Student: The target is a DUF1508 domain-containing protein from an unclassified Dyadobacter, possibly just one domain of it: MEKFIIKKQANEKLVFELLAGNDQVIITSEEYETRVDSENGILSVQTNSHLHSRYKQMESPEGEHFFILRSSNDKVIAISGLFHTKIELSVRIQIVMEIGRSEEVEDLALH

The starting binder is a nanobody: EVQLVESGGGLVQAGGSLRLSCVASGIRLSFAYLAWYRQPPGNERDWVATISMDGTKNADSVKGRFTVSRDNAKNTLYLQMNSLEPEDTATYYCWDFTHNIWGQGTLVTVSS

Where do they meet?

Tutor: Mostly on target strands carrying T28, F66, I68 and I79, and on loops carrying E30, P61, V76 and L82. Numbering the nanobody sequentially, its F31 lies against target S29, E30 and V76 through I79. Its Y33 meets target F66 and L82 and hydrogen-bonds to the S80 backbone, while its F97 covers target S60, P61 and F66. All structures and binding effects here are computed, not measured. Each candidate is compared with the template, the best design so far.

Student: What does A32P/W95M/F97G do?

Tutor: It is computed to be favorable, and becomes the template. In CDR1, P32 meets target T28 and I79, where alanine had no steady partner, and may stiffen the loop. In CDR3, M95 rests on target P61, which tryptophan only grazed, while G97 gives up most of phenylalanine's contact. The pose shifts: binder S30 gains hydrogen bonds to target E30 and E31, and binder M53 reaches target V25, though Y33 loses its backbone bond. No single replacement can take the credit.

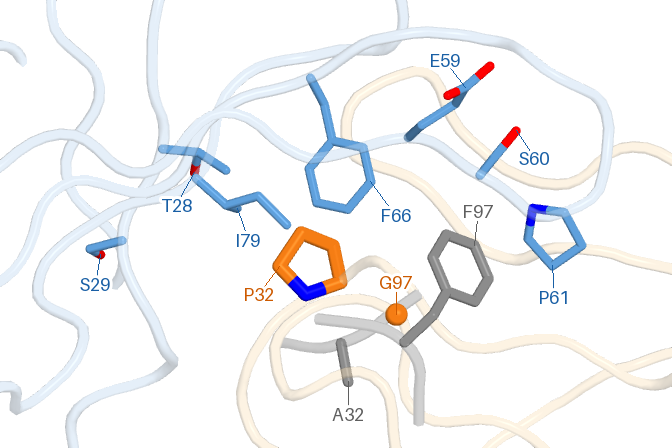
F97G and A32P near target T28, P61, F66 and I79, with old side chains gray, new ones orange and target residues blue. Throughout, dashed lines are the polar contacts of just the one model drawn; the text follows the consensus of the predictions, so the two can differ.

Student: And S30R/F31K/G97P?

Tutor: This is computed to be strongly unfavorable, with no reliable pose. Lysine puts a charge where the F31 ring lay against target V76 and I79, a plausible cost, although losing serine or constraining CDR3 could also matter.

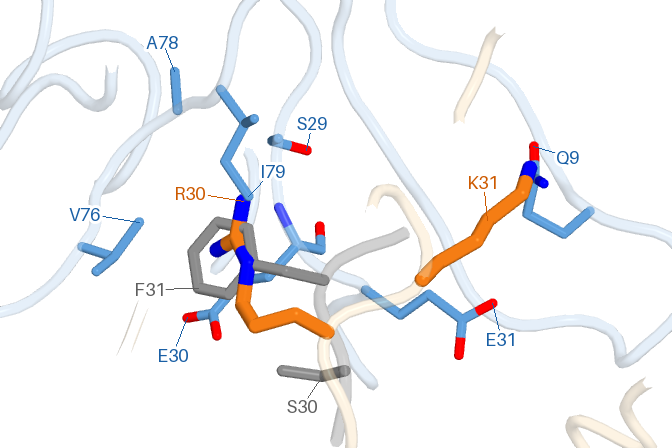
F31K and S30R near target E30, E31, V76 and I79.

Student: What about F31Y/Y33T/M53Y?

Tutor: Computed to be very unfavorable; the binder cannot be placed with confidence. Threonine is probably too short to cover target F66, I79 and L82 as Y33 does, and a rigid ring may not fit where CDR2's flexible M53 follows target V25 through T28.

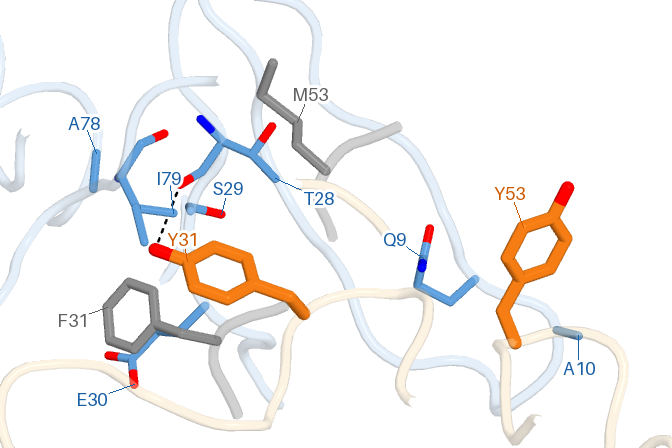
F31Y and M53Y near target T28, S29, E30 and I79.

Student: How does P32N/M95S/G97D fare?

Tutor: It too is computed to be highly unfavorable, and its pose is uncertain. All the new side chains are polar, which presumably suits neither target I79 beside position 32, nor P61 beside 95, nor F66 near 97.

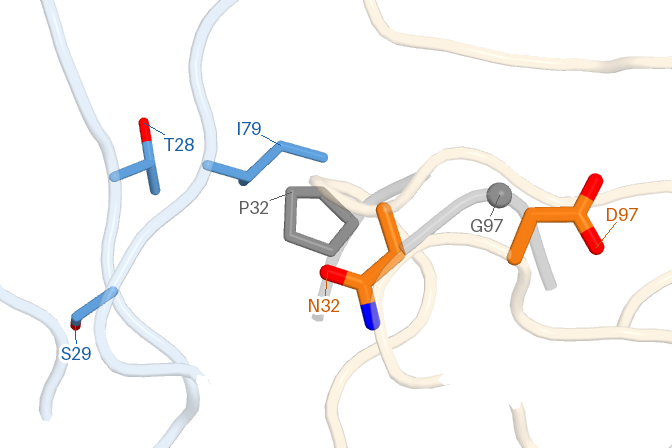
P32N and G97D near target T28, S29 and I79.

Student: And S30N/M95L/T98V?

Tutor: The result is computed to be unfavorable. N30 keeps serine's hydrogen bonds, L95 still meets target P61, and V98 lies against target V76 and I79 as threonine did. The contacts don't explain the decline.

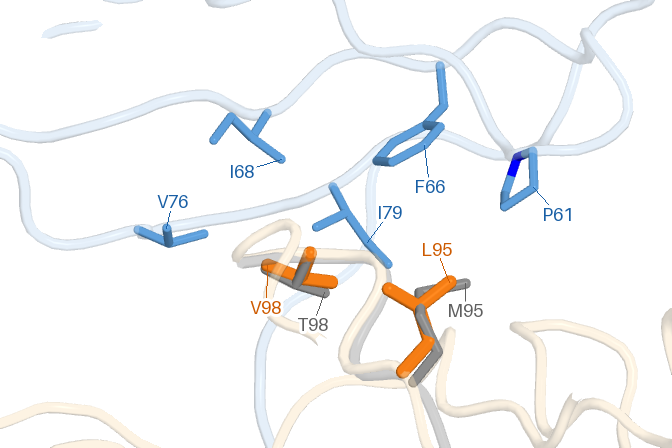
T98V and M95L near target P61, V76 and I79.

Student: What happens with Y33L/M95V?

Tutor: The pair is computed to be sharply unfavorable, leaving no dependable pose. Both stay hydrophobic but get smaller, so reach and shape may matter around target F66, L82 and P61.

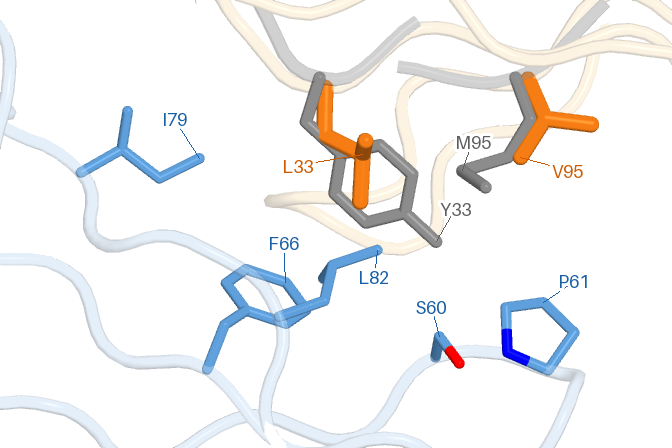
Y33L and M95V, overlaid on the template's pose, near target P61, F66 and L82.

Student: What about F31Y/Y33I/T98D?

Tutor: Computed to be strongly unfavorable, again without a trustworthy pose. Besides altering both CDR1 rings, it brings a carboxylate to the position facing target V76 and I79, which cannot compensate a charge.

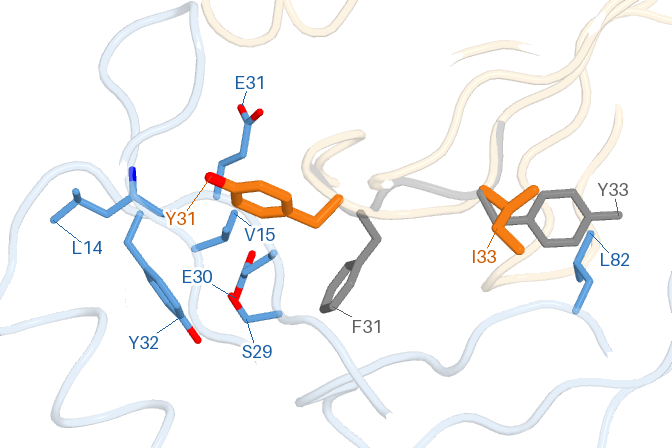
F31Y and Y33I, overlaid on the template's pose, near target S29, E30, E31 and L82.

Student: And F31Y/P32G?

Tutor: This candidate is computed to be very unfavorable. The pose moves, and both new residues merely brush target I79, where their predecessors sat firmly. Binder S30 loses its backbone bond to target E31, and a new salt bridge from binder K57 to target E64 does not make up for it. The added hydroxyl, a looser loop, or both may be responsible.

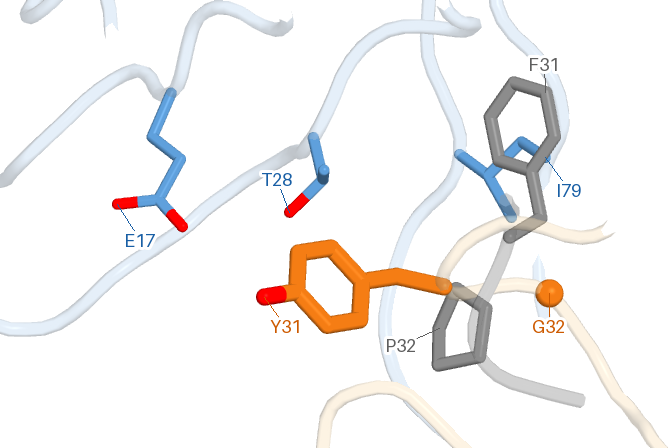
F31Y and P32G near target T28 and I79, with the old binder overlaid on the new pose.

Student: How about Y33I/N100D?

Tutor: It is computed to be markedly unfavorable, with no convincing placement. N100 only skims target M58, so losing the Y33 ring seems the likelier cause, though the new charge is not ruled out.

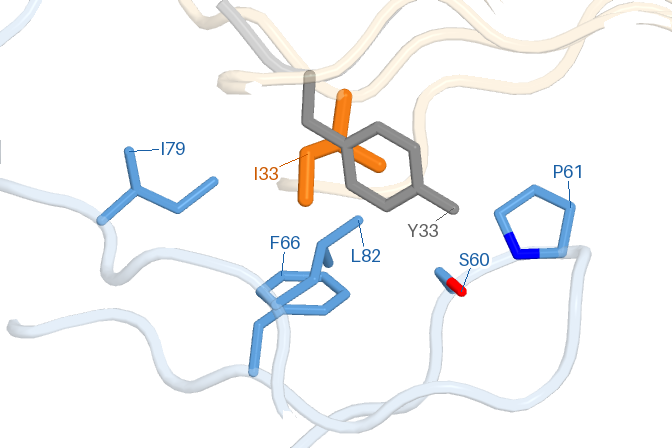
Y33I near target F66, I79 and L82.

Student: What does G97W/T98M do?

Tutor: These replacements are computed to be favorable, and both enter the template. Where glycine hardly reached the target, W97 spreads across its S60, P61, F66 and L82. M98 keeps threonine's contacts with target V76 and I79 and extends to I68. Binder Y33 also regains its bond to the target S80 backbone. Fuller coverage of this nonpolar surface probably explains the gain, but the two contributions cannot be separated.

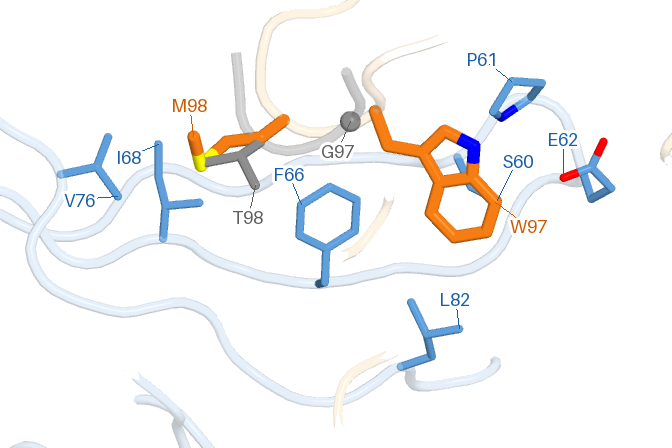
T98M and G97W near target P61, F66, I68, V76 and L82.

Student: And S30T/F31W/P32G?

Tutor: Against the new template, that is computed to be strongly unfavorable. W31 keeps most of phenylalanine's partners, but T30 loses the bonds to target E30 and E31, and G32 leaves target T28 and barely reaches I79. A large ring at 31 apparently cannot hold the loop by itself.

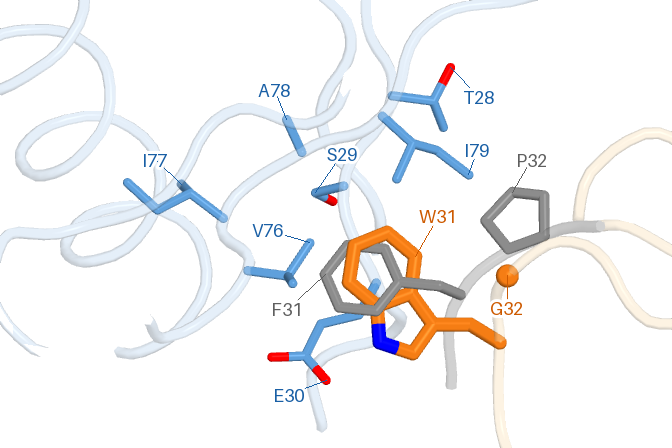
F31W and P32G near target T28, E30, V76 and I79.

Student: What about M53V/W97M?

Tutor: Computed to be highly unfavorable. V53 meets target I79 but abandons V25, T28, S80 and G81, and M97 misses target L82. Polar bonds appear from binder D54 and K57, yet seem a poor exchange for the lost packing.

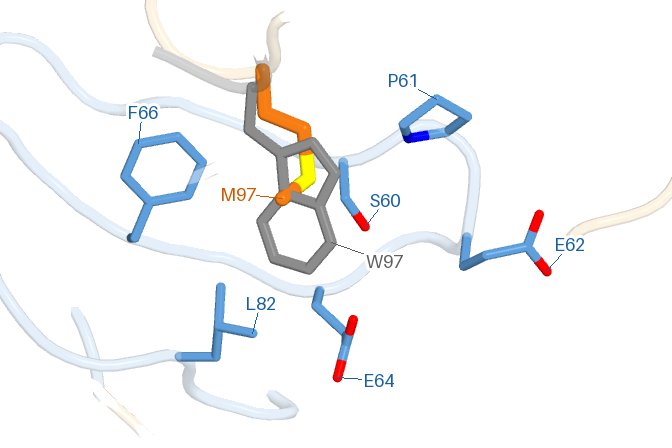
W97M near target S60, P61, F66 and L82.

Student: How does S30A/F31I/P32L fare?

Tutor: This CDR1 is computed to be very unfavorable. A30 loses serine's hydrogen bonds, I31 no longer reaches target V76 through A78, and L32 finds no steady partner. Hydrophobicity alone seems no substitute for shape.

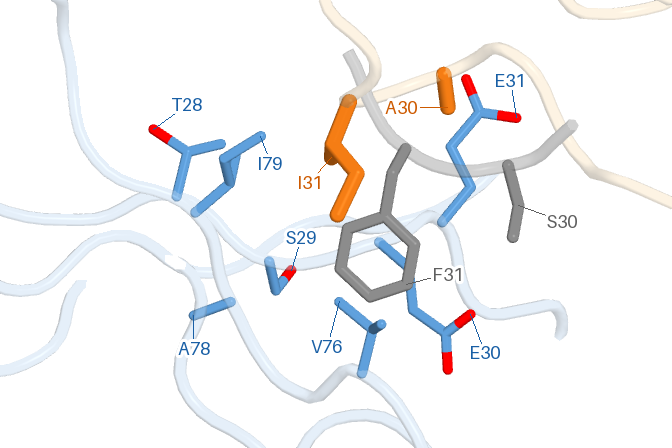
F31I and S30A near target E30, E31, V76 and A78.

Student: And S30R/P32S/M53I?

Tutor: The combination is computed to be sharply unfavorable. R30 forms a salt bridge with target E30, but the backbone bond to E31 goes. S32 loses proline's contacts, and I53 leaves methionine's patch to graze target Q9, V15, S29 and E31. Matching a charge does not rescue the fit.

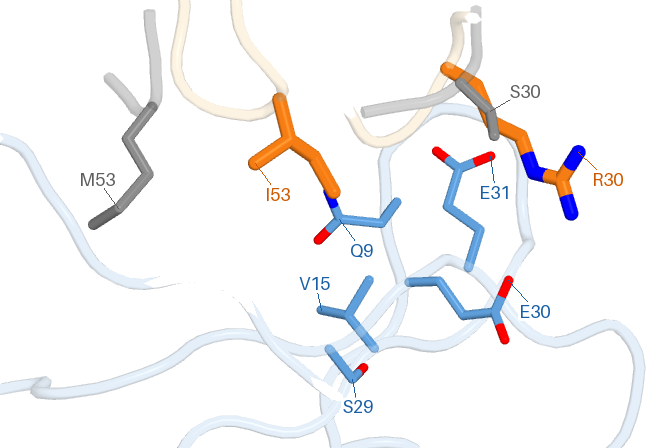
M53I and S30R near target Q9, V15, E30 and E31, with the old binder overlaid on the new pose.

Student: What happens with S30N/Y33K?

Tutor: It is computed to be strongly unfavorable, and no pose is credible. N30 preserved its bonds in an earlier candidate, so suspicion falls on lysine, which replaces a ring with a charge among target F66, I79 and L82.

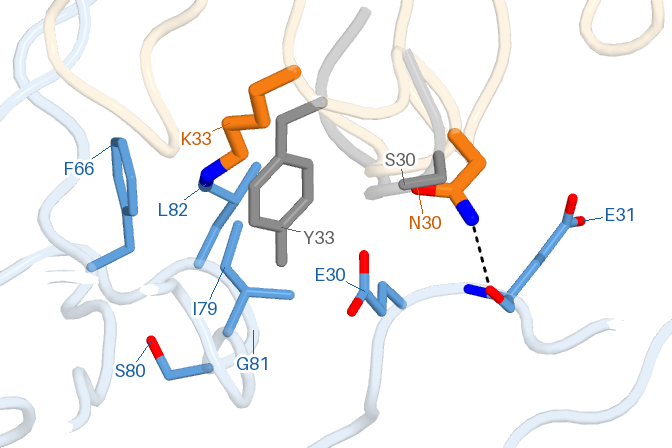
Y33K and S30N near target E30, F66, I79 and L82.

Student: What about Y33F/M53N/W97G?

Tutor: Computed to be markedly unfavorable, with the placement unresolved. It removes the hydroxyl that presumably bonds to target S80, along with methionine's reach and tryptophan's cover of target P61 and F66. An earlier template accommodated G97, so glycine alone is unlikely to explain the lost pose.

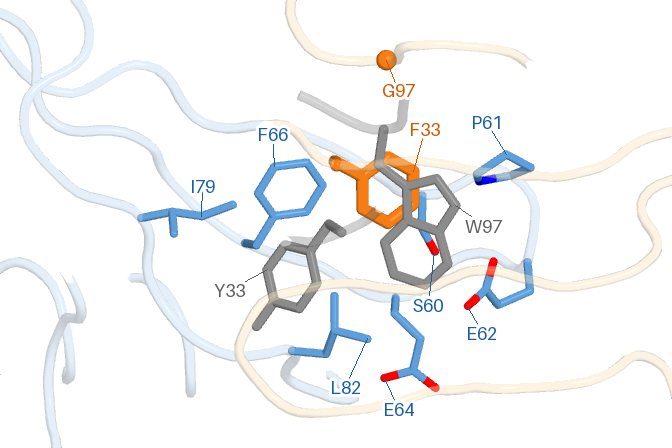
Y33F and W97G near target P61, F66, I79 and L82.

Student: And F31A/P32H/M53I?

Tutor: That is computed to be very unfavorable. H32 retains proline's partners and I53 most of methionine's, but A31 touches only target E30, and binder S30 loses its bond to that residue. The missing ring is the likeliest cause.

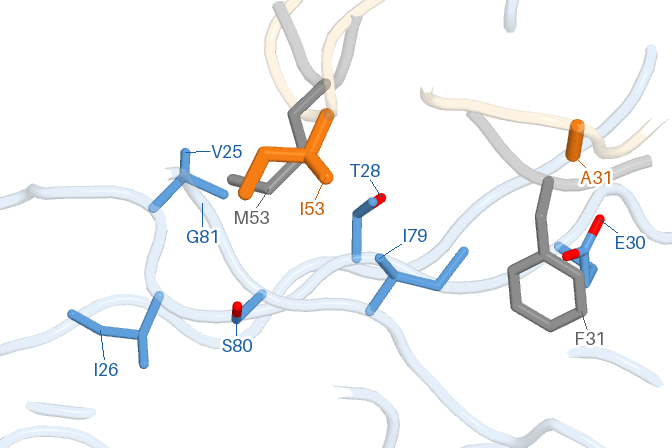
M53I and F31A near target V25, T28, E30 and I79.

Student: Which design is best overall?

Tutor: The one carrying A32P/W95M/F97W/T98M, computed to be far more favorable than the start, with a confidently predicted interface: EVQLVESGGGLVQAGGSLRLSCVASGIRLSFPYLAWYRQPPGNERDWVATISMDGTKNADSVKGRFTVSRDNAKNTLYLQMNSLEPEDTATYYCMDWMHNIWGQGTLVTVSS

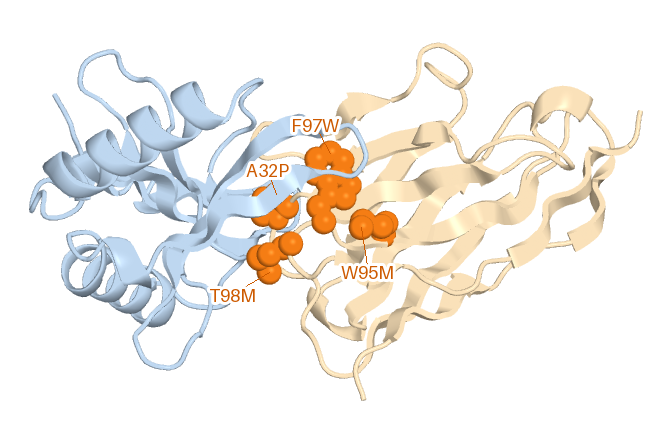
The final complex, with the target pale blue, the binder pale orange and side chains that differ from the start as orange spheres.

Student: So what does this target want from a binder?

Tutor: The predictions favor broad, well-shaped nonpolar cover: binder F31 across target V76 through I79, P32 against T28 and I79, and Y33 over F66 and L82, bonding to the S80 backbone. They favor a large ring at binder 97, and long, flexible methionines at 53, 95 and 98, reaching target V25, P61 and I68 respectively. At the polar edge, binder S30 bonds to target E30 and E31, supported by framework R70 and N72 at E31.

They disfavor shrinking these nonpolar side chains, loosening CDR1, putting charges against the hydrophobic surface, or trading packing for salt bridges. Since replacements always come in groups, each preference at a single position remains an inference.